The binder covers a patch of the target where helix ends, loops and strands meet, a surface with many acidic side chains, exposed backbone groups and some hydrophobic ground. The target is 1-(5-phosphoribosyl)-5-[(5-phosphoribosylamino)methylideneamino] imidazole-4-carboxamide isomerase from Pseudomonadota, and the 63-residue minibinder faces it with two helices. All structures and binding outcomes here are computed, not measured.

Target sequence: MLLIPAIDIKDGHCVRLRQGDLTSNITVFNTDPVAQARHWVELGAERLHLVDLDAARSGKPVNLSVIRKICSEFAEDVEIEVGGGMRTLERVGEVLDLGVDCVVIGTAAVKAPGFLHDVCSEYGGSVIVSLDAKDGMVMTDGWTKNTGHSATDLAKKFEGYGVDAILYTDISRDGMLTGCNVEATAELASQLSIPVIASGGIRDLDDIRKLLAVEDDGVTMAILGRSLYEGTLDFTQALDLVEATEAAKDNQANNEG

Starting binder: MSRSRSSDERDAEAMRLIRRYVARVARYGSGASDSILEALHRKLERRGYDSDEIQAYLERYFA

Here is the predicted structure of the unmutated complex.
């Protein structure tokens, strides 16, 4: 399983949103997102998830220089994915030209599926769609509007367009002590031929163990955010758990042969 | 001194990028290999490799 540290960028700084709210409680964690990226890469990250919060809100690409610096330093060593403000082919092309490996498309994928289809036609292999769901129904507008579309039905449609992976968040578990909705994430993944990226509510090593148990269903990646910055999850310990689980599978296969 | 991006440095960069994208195919499944290869080509082209260089590196990797 690939563990992916997240870096949220606002006004050129690494920030942490309390409760996922763009309109209140923003904590500046690190004034230098490049230093934060270096920290994760030095700890052994193989992929980084960057969120441009300013572009997500305004559609304007105010953090391109920061993203370019991260790519210039690290894109040979790690994969980089960027979300926020992916609303036009021009924006997608501009971000990929910085050295980004994948773009993450959220609301625009749901509201403008013709645009998503065009992105997949031009940039296949570099396209992730994020779906935020409550009780299996896709939500938009900061989780305030139920679209009336099931996450499974939209994910299958997007798979048919050539989307490379689904980033899935069950928002009903967000901010709760129950952690990530591993069961719903695995159920979605079992119905697709493309991988699912688990996101939201990953608290500790026990949540990582639960995700590892469903990797064969197609849950092959996980984004780690709040828990890394709050210290409830140690990134090196999470990587060690993944490595130990893979080693145990290899030893079990050898012993059975 | 060294001319920036010597042939050895370019070789190492290209092979590292190919290894990473091949690992991505394994994670995404064999059905994704064509689209991920297209993404790899775009990545290498952005880094200044031409089509003949990319083909040569791919042949070397899979030899």

Every swap is in the binder. Each mutant is made from and compared with the working design, the best one so far.

## Mutant 1: Arg20→Leu

Arg20, in helix 1, hydrogen-bonds to the target's backbone at Ala75, Glu76 and Val78. With leucine, computed binding goes down. Leu20 packs against the target's Glu76 and Asp77 but cannot donate those bonds, a likely cost. The swap is dropped.

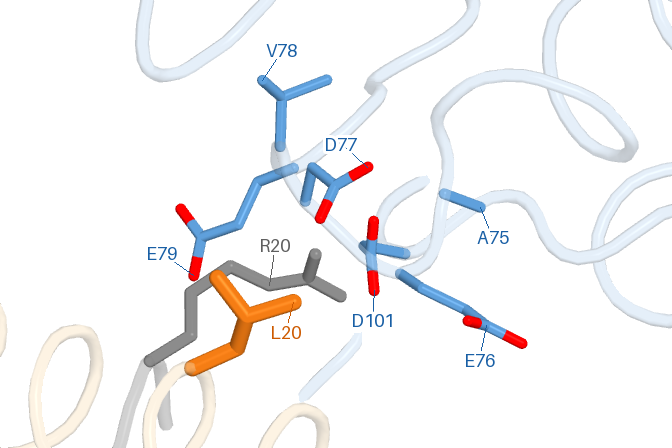
Arg20→Leu near target residues Ala75 to Glu79, with the old side chain gray, the new one orange and the target blue. Here and below, any dashes link polar atoms that lie close in one sampled model; the text goes by what most predictions agree on, which may be fewer bonds.

## Mutant 2: Tyr28→Leu and Arg46→Lys

Tyr28, in helix 1, hydrogen-bonds to the target's Arg47 and rests on Asp164, Ala165, Pro195 and Met221. Arg46, in helix 2, contacts the target's Leu96 and forms a salt bridge with Asp97. The modelled interaction gets much weaker, with no reliable pose. Losing the aromatic ring, shortening the basic side chain, or both could be responsible.

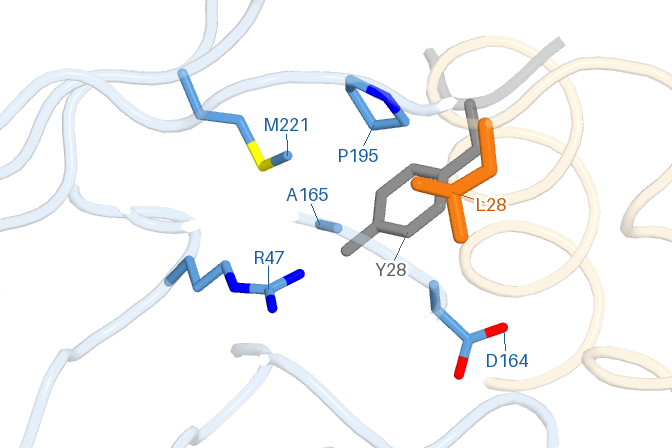
Tyr28→Leu beside the target's Arg47, Asp164, Pro195 and Met221.

## Mutant 3: Arg42→Met

From helix 2, Arg42 hydrogen-bonds to the target's Ser126 and to the backbone of Tyr123 and Gly124. Computed binding falls sharply, and the binder cannot be placed with confidence. Methionine is long but lacks the guanidinium group that probably fastens this spot.

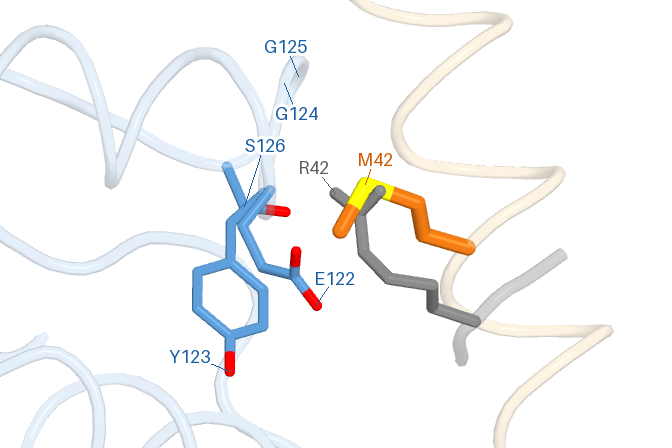
Arg42→Met beside target residues Glu122 to Ser126.

## Mutant 4: Arg24→Pro

Arg24, in helix 1, lies near the target's like-charged Arg47, but pairs with Glu79 and bonds to the Gly125 backbone. The swap is computed to be highly unfavorable, leaving the pose uncertain. Proline cannot make these bonds and may also distort the helix.

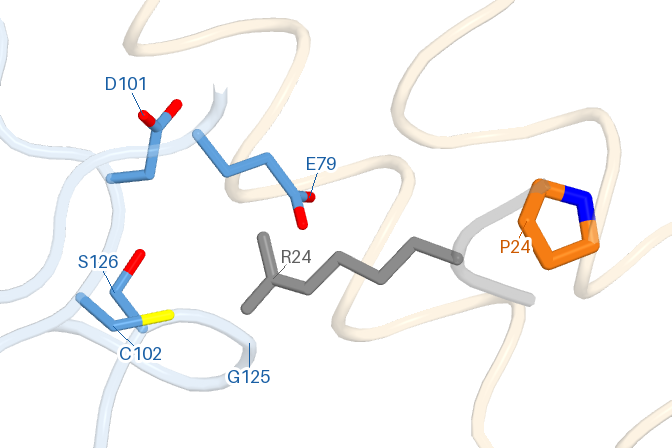
Arg24→Pro, overlaid on the earlier pose, near the target's Glu79 and Gly125.

## Mutant 5: Leu17→Ile

Leu17, in helix 1, only grazes the target's Ala75 and Glu76. Computed binding goes up. Ile17 has no persistent contact with the target, so the interface offers no explanation. This mutant becomes the working design.

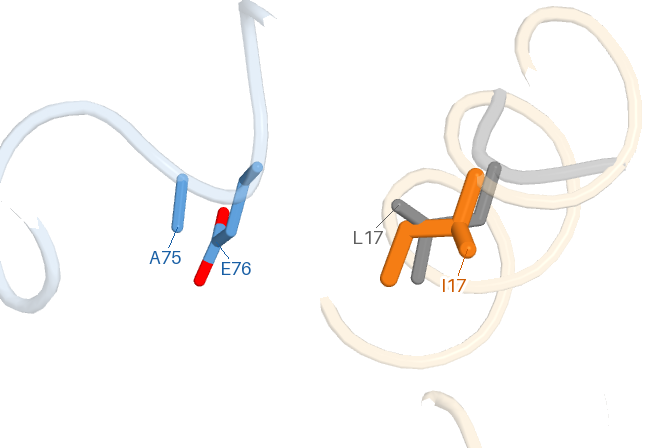
Leu17→Ile near the target's Ala75 and Glu76.

## Mutant 6: Tyr21→Asp

Tyr21, in helix 1, lies against the target's Asp101 and hydrogen-bonds to it. The modelled interaction weakens greatly. Asp21 sits close to the target's Glu79 and Asp101, and the binder shifts. Charge repulsion probably compounds the loss of the tyrosine.

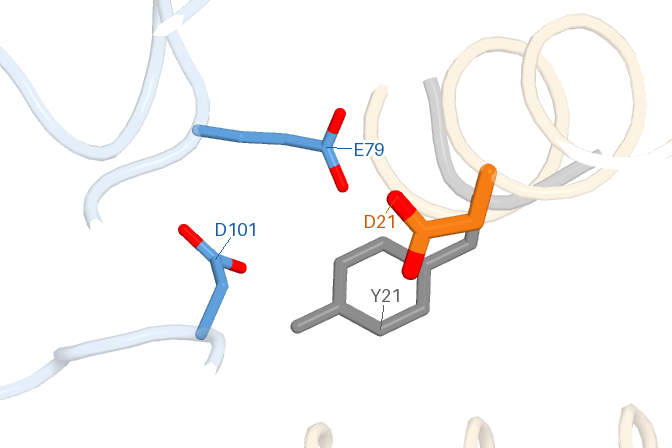
Tyr21→Asp beside the target's Glu79 and Asp101.

## Mutant 7: Tyr21→Pro

The same tyrosine, partner of the target's Asp101, now becomes proline. Computed binding drops steeply, and no dependable pose emerges. Both replacements remove the ring and hydroxyl, suggesting that these matter, though proline may also disrupt the helix.

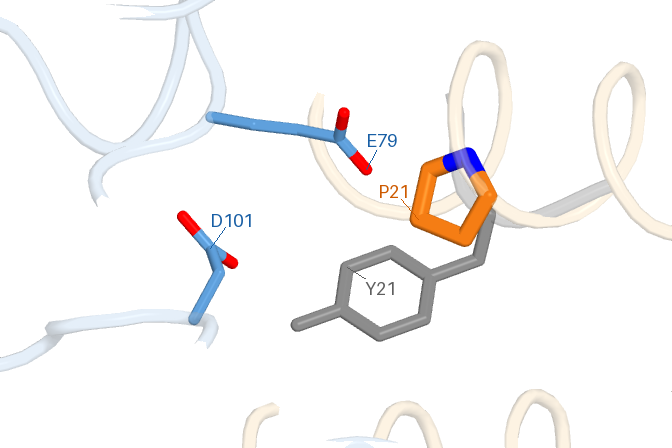
Tyr21→Pro, overlaid on the earlier pose, near the target's Glu79 and Asp101.

## Mutant 8: Glu13→Gln

Glu13, in helix 1, packs against the target's Glu76 despite their shared negative charge. The swap is computed to be strongly unfavorable. Gln13 gains a hydrogen bond to Glu76, but the pose shifts and the binder's Tyr21 loses its bond to the target's Asp101. That rearrangement may outweigh the local gain.

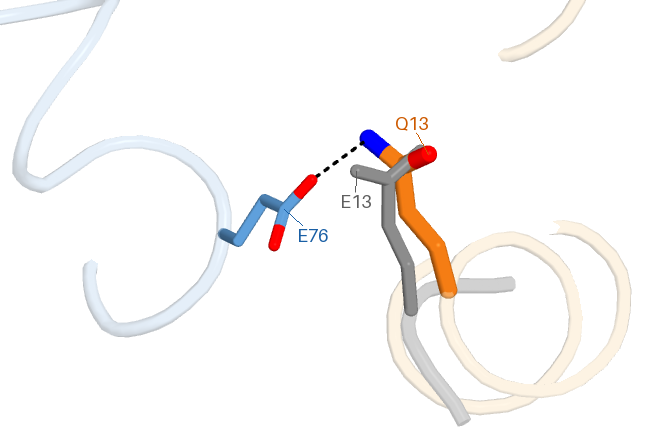
Glu13→Gln beside the target's Glu76.

## Mutant 9: Arg27→Val

Arg27, in helix 1, packs on the target's Leu2 and Met221, with its charge near the target's Arg47. The modelled interaction gets stronger. Val27 keeps the Met221 contact, and its backbone hydrogen-bonds to the target's Thr220. A compact, nonpolar side chain likely suits this hydrophobic spot while relieving repulsion. The swap joins Ile17 in the working design.

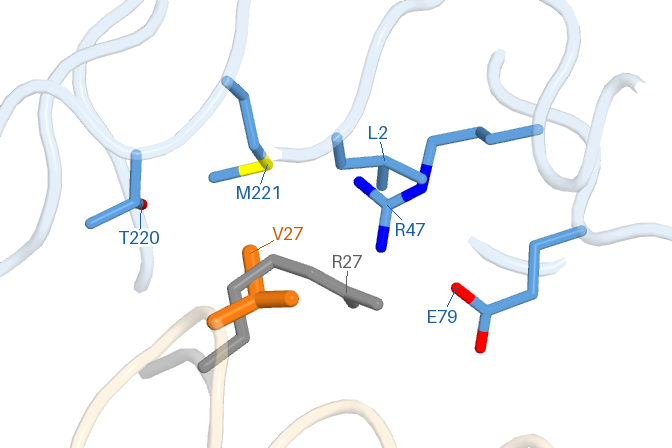
Arg27→Val among the target's Leu2, Arg47, Thr220 and Met221.

## Mutant 10: Glu38→Ala

Glu38, in helix 2, just brushes the target's Gly124. Computed binding is essentially unchanged. Alanine makes the same marginal contact, so the acid seems dispensable. The working design stays as it is.

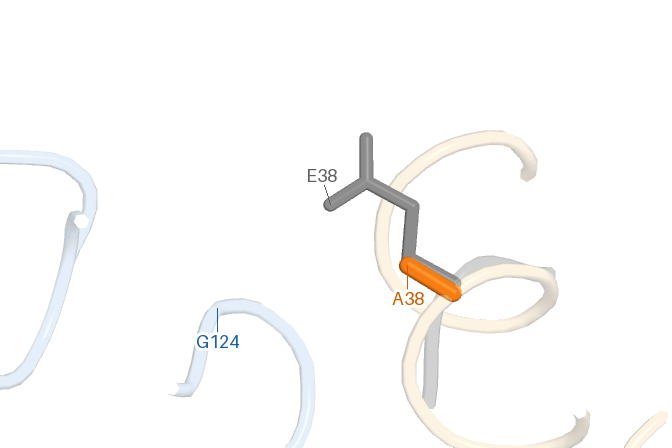
Glu38→Ala near the target's Gly124.

## Mutant 11: Glu38→Asn

Here a neutral amide replaces the glutamate at the fringe of the target's Gly124. The modelled interaction holds about steady. Asn38 also makes only glancing contact, consistent with a tolerant position, and is not adopted.

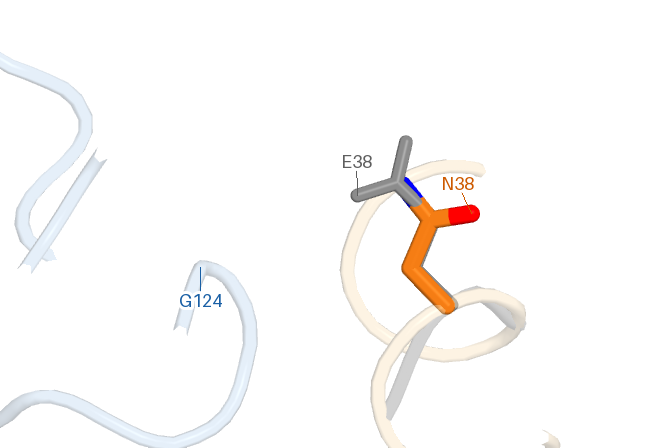
Glu38→Asn near the target's Gly124.

## Mutant 12: Arg24→Gln and Arg46→Asn

These arginines form salt bridges with the target's Glu79 and Asp97, respectively. Computed binding goes far down, without a trustworthy pose. Neutral amides cannot form salt bridges, a plausible cause, but the effects of the two swaps cannot be separated.

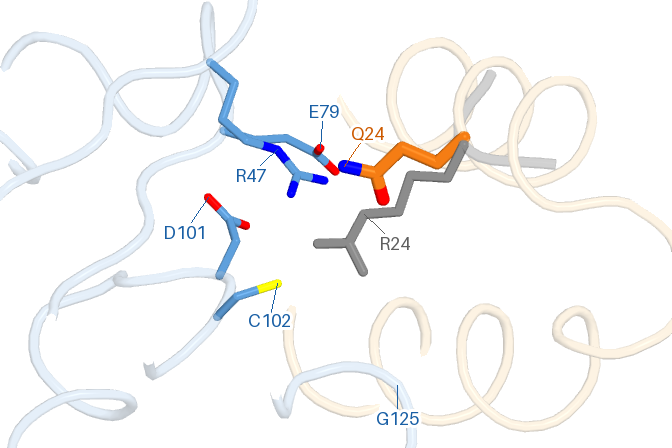
Arg24→Gln, overlaid on the earlier pose, near the target's Arg47, Glu79 and Gly125.

## Mutant 13: Arg20→Gln

In the working design, Arg20 bonds to the target's Glu76 backbone and packs along Asp77, Val78 and Glu79. The modelled interaction becomes far weaker. Gln20 bonds to the Val78 backbone and still touches Glu79, but the binder's Lys43 loses its bond to the target's Gly99. Glutamine may cover this acidic stretch less well than arginine.

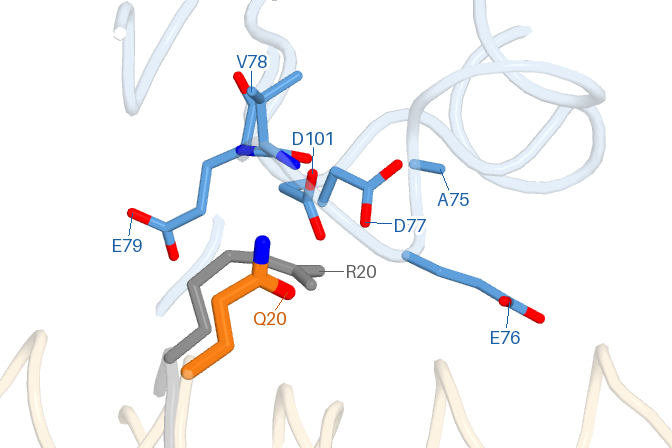
Arg20→Gln beside target residues Ala75 to Glu79.

## Mutant 14: Glu13→Ile and Glu38→Ala

Glu13 presses against the target's Glu76, while Glu38 skims Gly124. Together the swaps are computed to be favorable. Ile13 packs on Glu76 without repulsion, and the binder's Lys43 and Arg47 gain contacts with the target's Ala75 and Glu76, respectively. Since Ala38 alone made little difference, Ile13 probably supplies the gain. Glutamine also removed the charge, so nonpolar packing seems to matter too. Both swaps enter the working design.

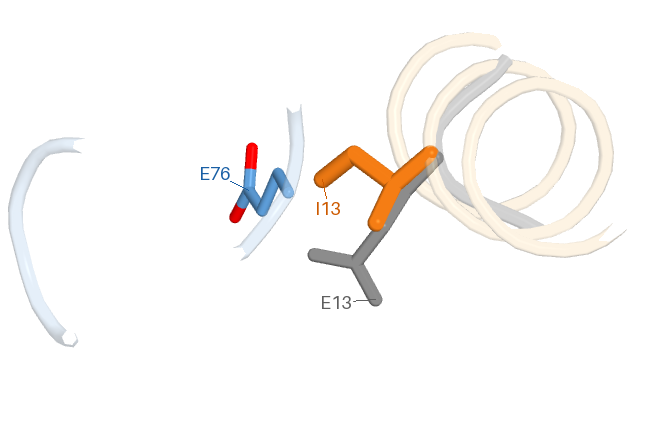
Glu13→Ile beside the target's Glu76.

## Mutant 15: Ile17→Leu and Arg46→Glu

Ile17 scarcely reaches the target's Glu76, whereas Arg46 packs on Leu96 and pairs with Asp97. Computed binding suffers a large drop. Leu17 remains peripheral, and Glu46 touches Asp97 with no salt bridge. Placing acid against acid is a likely penalty, but the mutant also undoes the earlier gain at position 17.

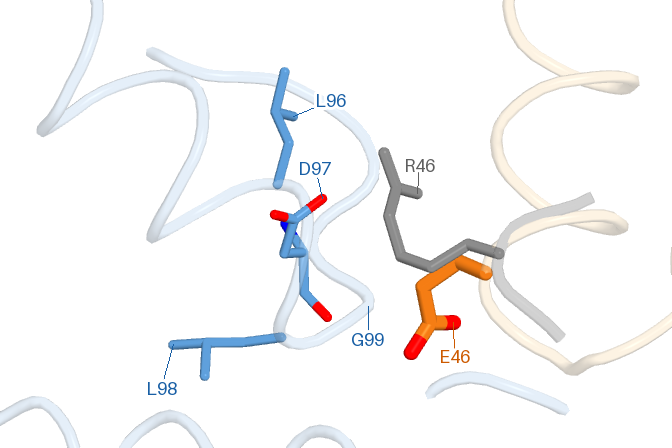
Arg46→Glu beside target residues Leu96 to Gly99.

## Mutant 16: Arg20→Leu and His41→Phe

Arg20 now only packs on the target's Val78 and Glu79, and His41, in helix 2, has no lasting target contact. Computed binding stays about level. Leu20 covers the target's Asp77 to Glu79, while Phe41 remains off the interface. Leucine may cost less than before because Arg20 no longer has backbone bonds to lose, though Phe41 could be compensating. Neither swap is kept.

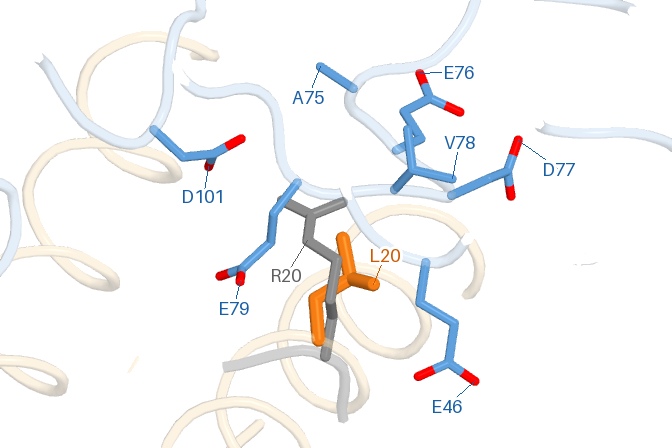
Arg20→Leu beside target residues Ala75 to Glu79.

## Mutant 17: Ile13→Thr and Arg46→Tyr

Ile13 rests on the target's Glu76, and Arg46 contacts Leu96 and Asp97. The modelled interaction gets much weaker. Thr13 still touches Glu76 and Tyr46 touches Asp97, but the salt bridge and Leu96 contact are gone. These losses, a more polar residue at 13, or both may be responsible.

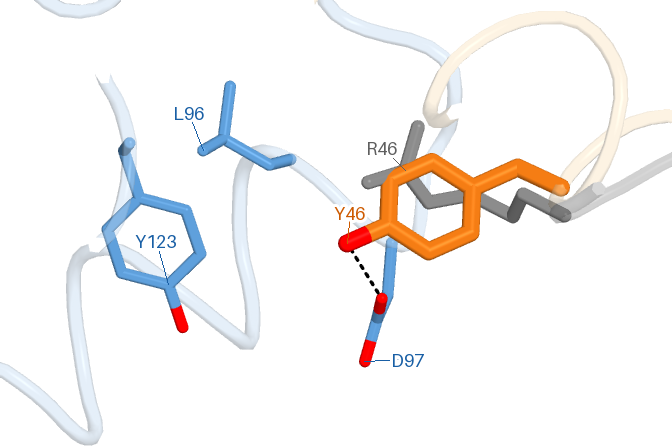
Arg46→Tyr near the target's Leu96, Asp97 and Tyr123.

## What the target wants

The best design is mutant 14, carrying Glu13→Ile, Leu17→Ile, Arg27→Val and Glu38→Ala. Its interface is confidently modelled, and its predicted binding is far stronger than that of the starting binder.

Final binder: MSRSRSSDERDAIAMRIIRRYVARVAVYGSGASDSILAALHRKLERRGYDSDEIQAYLERYFA

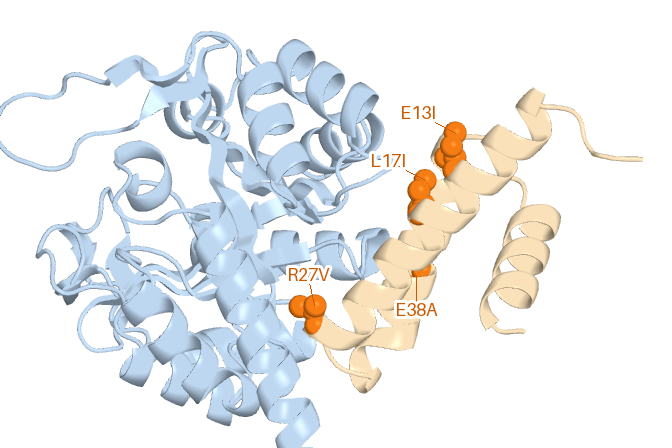
The final complex, with the target pale blue, the binder pale orange and the changed side chains as orange spheres.

The predictions favor long, basic side chains facing the target's acids and exposed backbone. Binder Arg42 serves the target's Tyr123 to Ser126 stretch, and Arg24 pairs with Glu79. Arg46, opposite the target's Asp97, looks worth keeping, although it was never changed alone. Arginine is also the safest choice at 20, where leucine's effect depends on context. Binder Arg16, Lys43 and Arg47 add salt bridges but were not varied.

Tyrosine is favored at 21, against the target's Asp101. Tyr28 spans the surface from the target's Arg47 to Met221, though its only replacement came with another swap. Branched, nonpolar residues suit position 13, against the target's Glu76, and position 27, against Leu2 and Met221. Isoleucine is preferred at 17 for unclear reasons, and position 38 is permissive.

The predictions argue against proline within helix 1, acids facing the target's acids, a positive charge at 27, and glutamine at 13 or 20.